Fitting a small helical binder to a 2TM effector domain protein

The surface covered by this binder was helical and mostly hydrophobic. Small and aliphatic side chains lined one stretch, which led into a cluster of aromatic rings with a few charged residues nearby. It belonged to a SMODS and SLOG-associating 2TM effector domain-containing protein from Pseudomonadota.

The target sequence, possibly one domain of that protein: MDPNTEISNENVRLKRSNKPGGDLHPAISSELFWDEEHRRQSLDVVFKRAEDHALNAINWYLHAKRSKKNCAQFLRIGMIGSSAIAGLLPLLSQIFQNQLSSLSPAWTTVALGVAGVLMAIDKFFGCSNAWMRFIAAEHRIRQALHEFQMDYDIEQSKWMDNLPSSEQAQAMLSRCKAFISQVDTLILQETNEWLVEFQNAIKQKDKPAQAKPILPQ

The starting binder, 66 residues long: SNEIVEEFEKGRRLMKRTVKFLKKFAEKNFSGKELKILQKILDALDEVIDEYFDDYMEKYDEVMNQ

Here is the predicted structure of the unmutated complex.
Amino acid sequence: MDPNTEISNENVRLKRSNKPGGDLHPAISSELFWDEEHRRQSLDVVFKRAEDHALNAINWYLHAKRSKKNCAQFLRIGMIGSSAIAGLLPLLSQIFQNQLSSLSPAWTTVALGVAGVLMAIDKFFGCSNAWMRFIAAEHRIRQALHEFQMDYDIEQSKWMDNLPSSEQAQAMLSRCKAFISQVDTLILQETNEWLVEFQNAIKQKDKPAQAKPILPQ
Amino acid sequence: SNEIVEEFEKGRRLMKRTVKFLKKFAEKNFSGKELKILQKILDALDEVIDEYFDDYMEKYDEVMNQ
């Protein structure tokens, strides 16, 4: 009884190599072989590629949402601080007359100007809304990824120890394509929400005041 | 789509013009250490404006290239 089959299995895993840009393969991959013997390994490569596409998007949103949370906190602290300075300087000037005489109305003007710019940045970019959008997008992509992983596991369970047929491989490739398109659609959905918010922010920045809905009844 | 980019750049220019006004106002109304502090604050604000707009333009370009 020869127990060396473990070595043989390891060699199968290491056997695949092909030149990048082979003319008979799709432009995306020249490493894949679709004959009966190699289909399963090629499916695992395509699955991993699709999985990595979703994971890259998830990681981007995780980092981006942390940045947008920090952005919103910084802008709010800056706005509150600038407004407090602008409001308190005249009062402190009245209380501490000679020592604060250099804290003239000019400091109030600068503080209000800074607060106004920070408020415009916050309104224009919607950092709080961006943070919420990114949480939602990451969650939706993660949910789709978990469903895709389960679908792959279910299909593999149907193969058991057998190699997949050409029809089974094509079905799984179509599922991988559909999943990649699904992830791209979810990213586009978040981007479209951002574009709507951006367009609304641009329209409102040209108006001097928002008190104009006097007429709506 | 080019209208969106133009309106975005109008927003950037307006905010930077406001900061430029504040810098000139500070030069007229402050001196010494007070002016140096204000110049540092306003320069930082100018930089924050550009960072935020550049980040948005990067995301816009990524979307349009998908």

All structures and binding changes described here came from computer predictions, and none was measured in a lab.

The binder laid two helices against the target, reaching from target Trp107 past Val117 to the rings of Phe124, Phe125, Trp194 and Phe198. Each trial made one or two swaps in the best binder so far, called the template.

Trial 1 combined M15E and L22S, and under these swaps the predicted affinity moved downward. On the binder's first helix, Met15 had rested against target Ala120, Ile121 and Phe124, and Leu22 against target Gly113. The variant could not be placed on the target with confidence. A charge and a small polar group probably suited this greasy stretch poorly, although neither swap could be blamed alone.

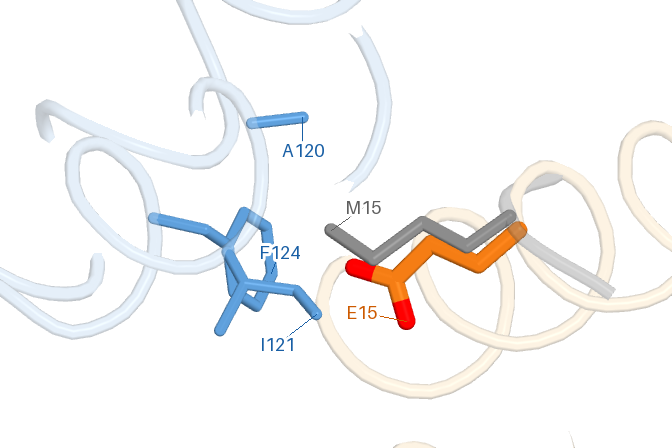
M15E, overlaid on the earlier design's pose, with the old side chain gray, the new one orange, and target Ala120, Ile121 and Phe124 blue. These views use one predicted model apiece and draw its polar contacts as dashes; some don't hold up in repeat predictions, and the text doesn't count them.

Trial 2 set F53W against the template, and its predicted binding was indistinguishable. Phe53, on the binder's second helix, had touched target Phe124 and Phe125, whereas the bulkier tryptophan only grazed Phe125. Binder Tyr56 also lost its hydrogen bond to the target backbone. The larger ring brought no extra packing, and the template stayed.

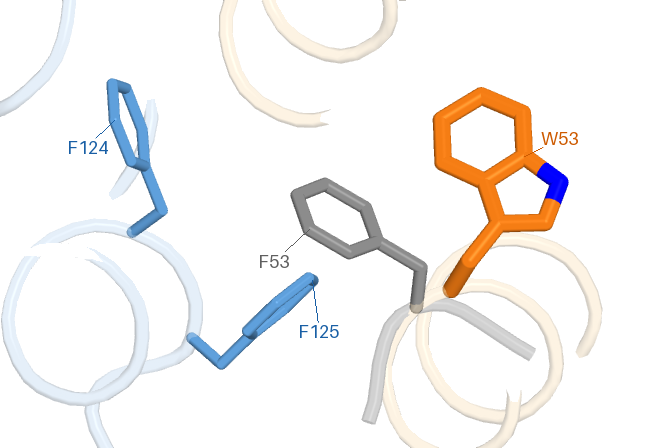
F53W beside target Phe124 and Phe125.

Trial 3 made the Y56E mutant, and modelled binding was preserved. On the second helix, binder Tyr56 had lain against target Phe125, Trp194 and Phe198, hydrogen bonding to Trp194 and the Phe125 backbone. Glutamate gave up Phe198 and the backbone bond but kept the rest, which may have been enough. The swap was not adopted.

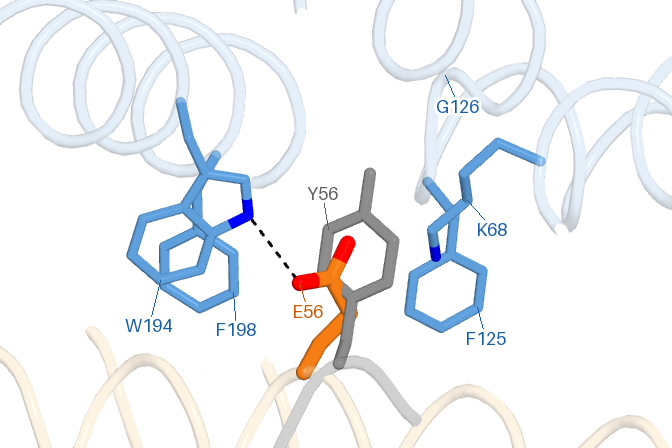
Y56E among target Lys68, Phe125, Trp194 and Phe198.

Relative to the template, F53K in trial 4 did not alter the predicted association. Lysine found no stable partner where the ring had met target Phe124 and Phe125. Binder Met15 picked up Phe125, perhaps compensating, though some packing was lost elsewhere. Together with the tryptophan result, this suggested that the contacts of binder Phe53 were dispensable.

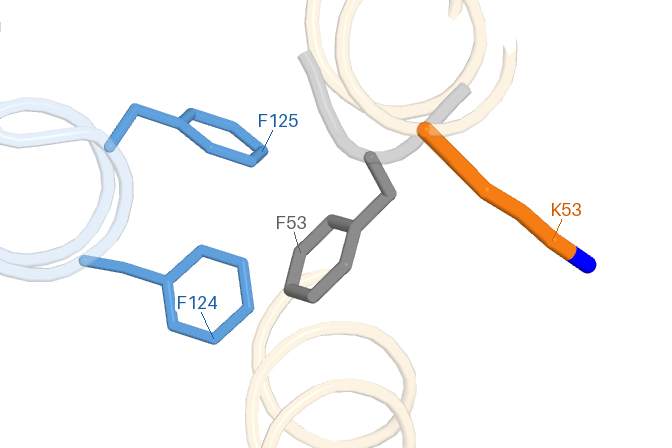
F53K beside target Phe124 and Phe125.

With G11H and Y52L in trial 5, predicted binding came out stronger than for the template. Gly11, on the binder's first helix, had scarcely reached target Phe124 and Lys205, while histidine settled against Phe124 and Ile202. On the second helix, binder Tyr52 had touched target Cys71, Ile121 and Phe125, and leucine retained only Phe125. Filling the space left by glycine was a plausible source of the gain, but the swaps were never tested apart. Both entered the template.

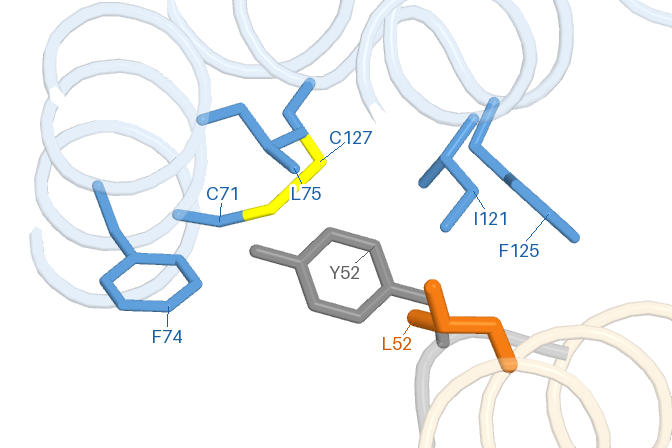
Y52L with nearby target residues, including Cys71, Ile121 and Phe125.

Computationally, the binder carrying E34D in trial 6 bound comparably to the new template. Early in the second helix, both glutamate and the shorter aspartate leaned on target Trp107, so the length of the acid seemed to matter little.

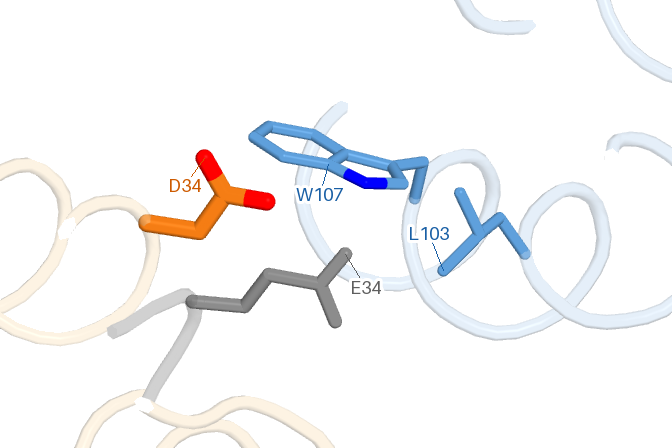
E34D near target Leu103 and Trp107.

Under V63A in trial 7, the computed affinity hardly moved. Val63, near the end of the binder's second helix, had contacted target Thr191, Trp194 and Leu195. Alanine reached only Leu195, suggesting that the packing at this edge contributed little. Valine stayed.

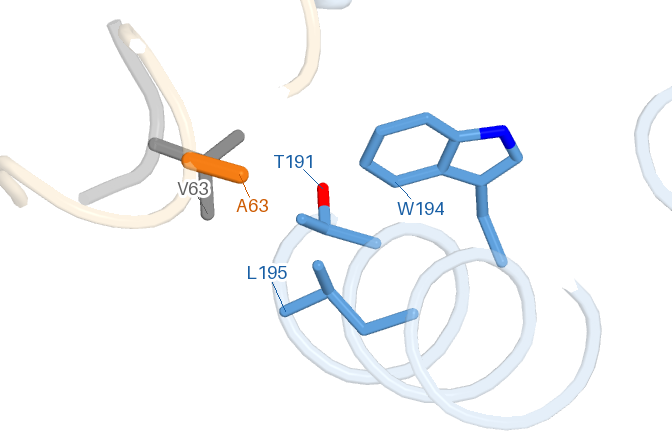
V63A facing target Thr191, Trp194 and Leu195.

Trial 8 compared L52F with the template and found no clear difference in predicted binding. Leucine had touched only target Phe125, and phenylalanine added Cys71, Ile121 and Cys127. The contacts did not explain why the wider footprint brought no benefit, and leucine remained.

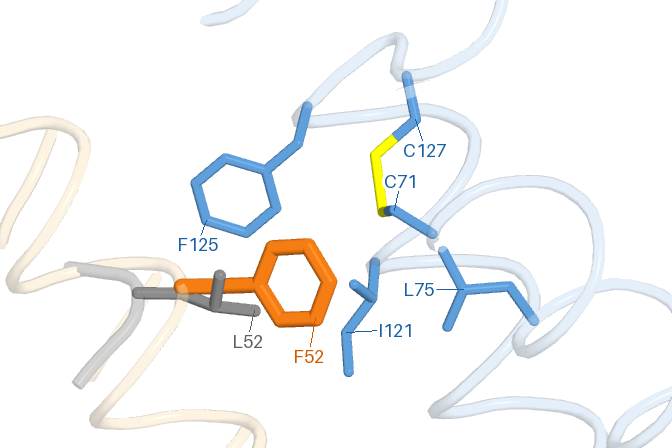
L52F among target Cys71, Ile121, Phe125 and Cys127.

The F25Y mutant of trial 9 preserved the predicted binding. Late in the first helix, binder Phe25 had covered target Ala106, Thr109 and Val110. Tyrosine did the same and added a hydrogen bond to Thr109. Such a bond competes with bonds to water, which may be why it earned so little.

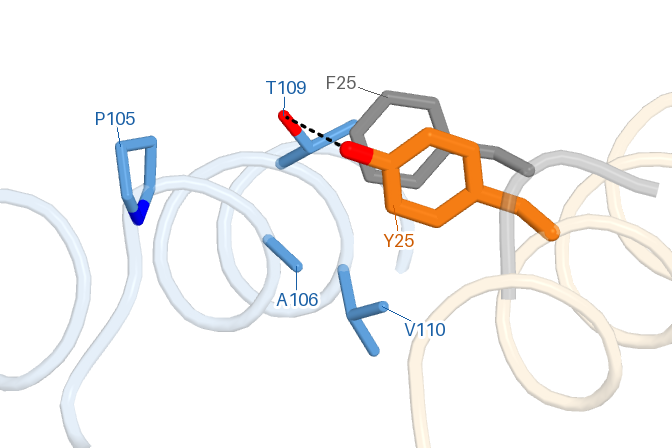
F25Y over target Pro105, Ala106, Thr109 and Val110.

In trial 10, Y56M left the modelled association much as it was in the template. Methionine lost tyrosine's hydrogen bond to the backbone of target Phe125 but still nestled against Phe125, Trp194 and Phe198. Its flexible, sulfur-containing chain often suits aromatic neighbours and apparently made an adequate substitute.

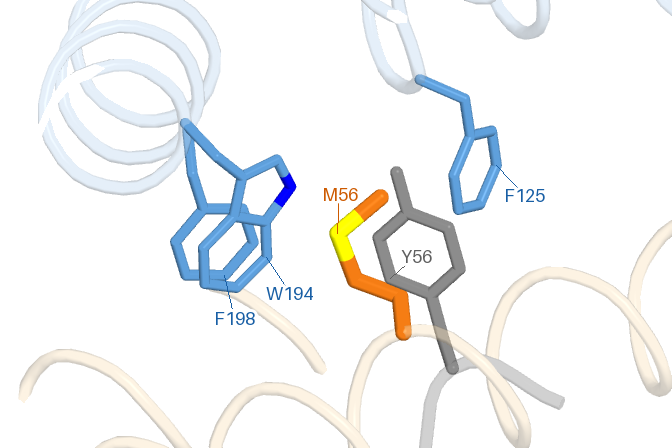
Y56M among target Phe125, Trp194 and Phe198.

With I4M in trial 11, predicted binding came out about equal to the template's. Ile4, at the start of the binder's first helix, had touched target Phe198, and methionine also reached Gln199. Meanwhile binder Phe8 lost target Ile202, so small gains and losses may have cancelled.

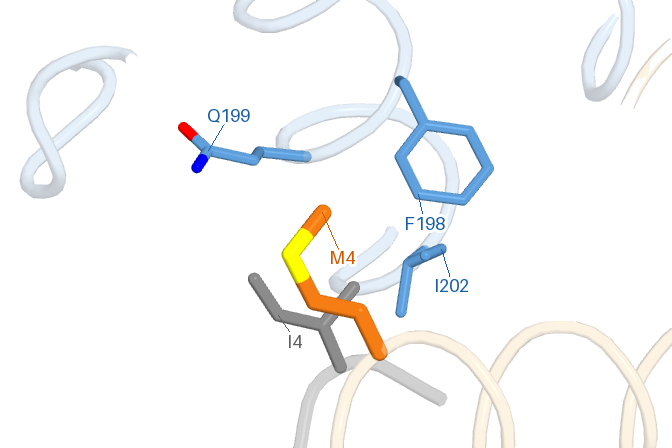
I4M near target Phe198, Gln199 and Ile202.

The binder carrying L38V in trial 12 was computed to bind comparably to the template. On the second helix, valine kept leucine's contact with target Trp107 and added Val110. Packing shifted elsewhere too, but either aliphatic side chain appeared to serve.

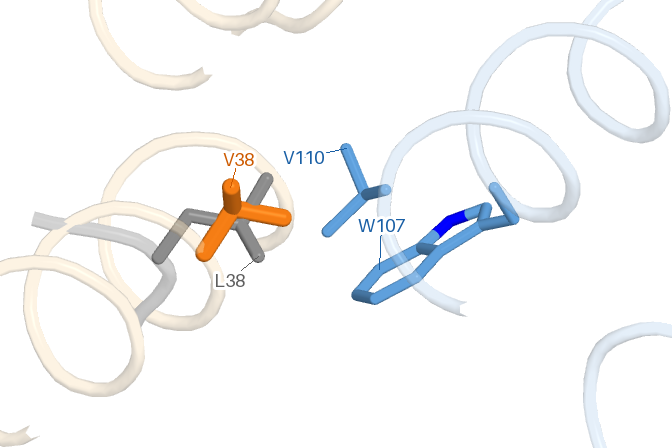
L38V beside target Trp107 and Val110.

Under F25Y and V63I together in trial 13, the expected affinity held level. Tyrosine again added a hydrogen bond to target Thr109, while isoleucine met the same target residues as valine, Thr191, Trp194 and Leu195. Extra bulk there seemed to matter no more than trimming had. The template was still the one from trial 5.

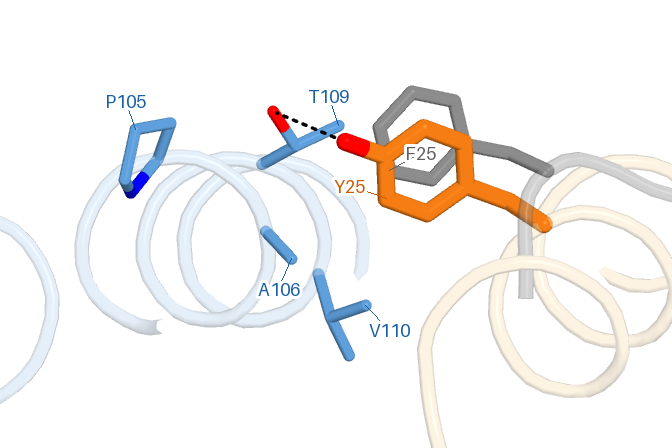
F25Y with target Pro105, Ala106, Thr109 and Val110.

Trial 14 set K59R against the template, and its predicted binding was superior. Lys59, on the binder's second helix, had rested on target Trp194, close to the like charge of target Arg133. Arginine kept both neighbours and formed a salt bridge with target Glu190. Lysine had made that bridge in several earlier variants without a gain, so the advantage may have come from how arginine's broad, flat head engaged the acid and the ring together. K59R was carried forward.

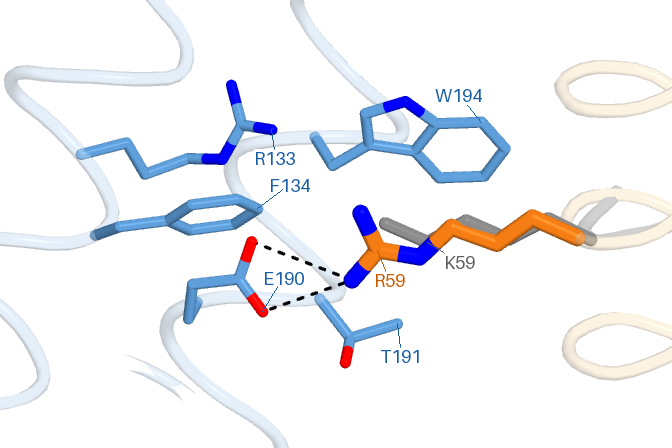
K59R with nearby target residues, including Arg133, Glu190 and Trp194.

Trial 15 made the Y56F mutant, and predicted binding was diminished. Like tyrosine, phenylalanine touched target Phe125, Trp194 and Phe198, although binder Tyr60 lost its hold on Phe198. The missing hydroxyl was an incomplete explanation, since methionine had been tolerated in the previous template. The cause remained uncertain, and the swap was dropped.

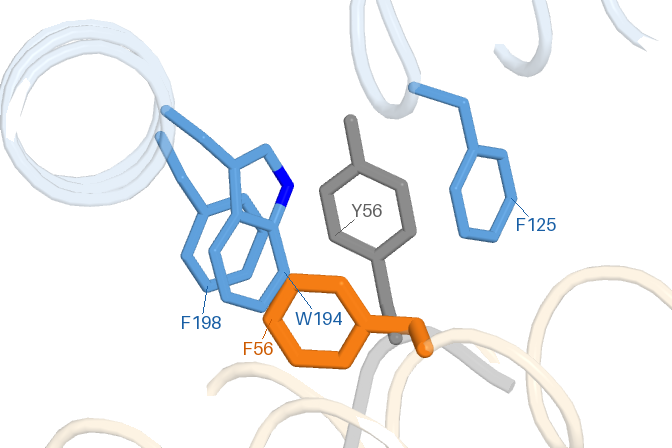
Y56F among target Phe125, Trp194 and Phe198.

Relative to the template, Y56E in trial 16 strengthened the predicted association. Tyrosine in this template had touched target Phe125, Trp194 and Phe198 without hydrogen bonding to them. Glutamate kept that packing and bonded to Trp194, whose ring NH is a natural partner for a carboxylate. The same swap had been neutral in trial 3, perhaps because tyrosine then had hydrogen bonds of its own. This time it was kept.

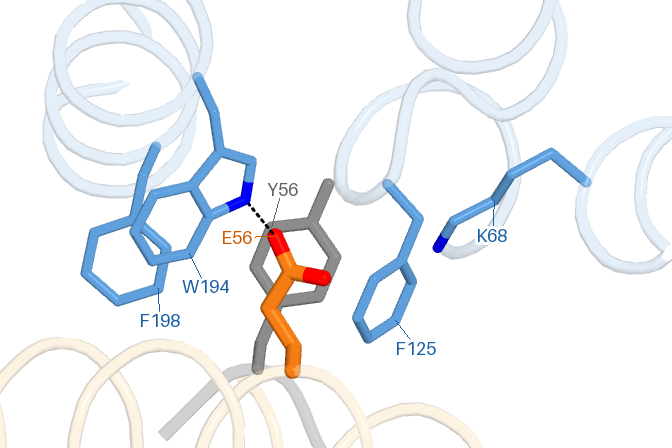
Y56E with target Lys68, Phe125, Trp194 and Phe198.

The best design therefore carried G11H, Y52L, Y56E and K59R. It was predicted to bind far better than the starting binder, with a confidently modelled interface.

Its sequence: SNEIVEEFEKHRRLMKRTVKFLKKFAEKNFSGKELKILQKILDALDEVIDELFDDEMERYDEVMNQ

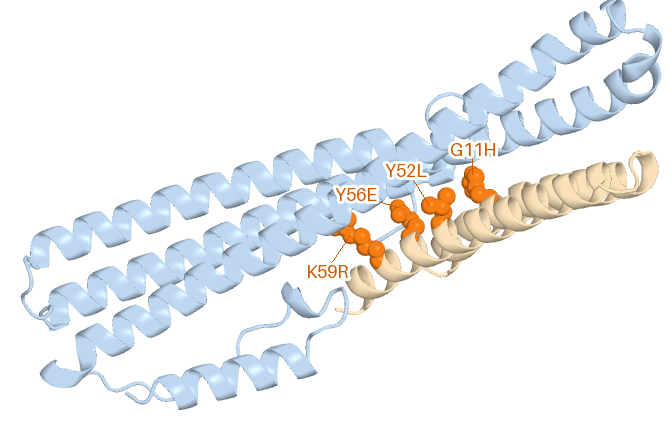
The final complex, with the target pale blue, the binder pale orange, and side chains changed from the start as orange spheres.

For this target, the predictions favored a long hydrophobic face. Binder Met15, Val19, Leu22, Leu45 and Ile49 covered the target from Gly113 to Phe124, while binder Phe25, Phe30 and Leu38 gathered around target Ala106 and Trp107. Binder Ile4, Phe8, Leu52 and Tyr60 met the aromatic cluster. Modest changes at binder positions 4, 25, 34, 38 and 63 made little difference, as did even lysine at 53.

Around the aromatic cluster, the predictions favored side chains that could both pack and make polar contacts. These were histidine at binder position 11 (introduced with leucine at 52, and bonded to target Gln204 in the final model), arginine at 59 reaching target Glu190, and, with those in place, glutamate at 56 bonding to target Trp194. The predictions argued against phenylalanine at 56, against making positions 15 and 22 polar together, and against assuming that more contacts alone would raise the predicted affinity.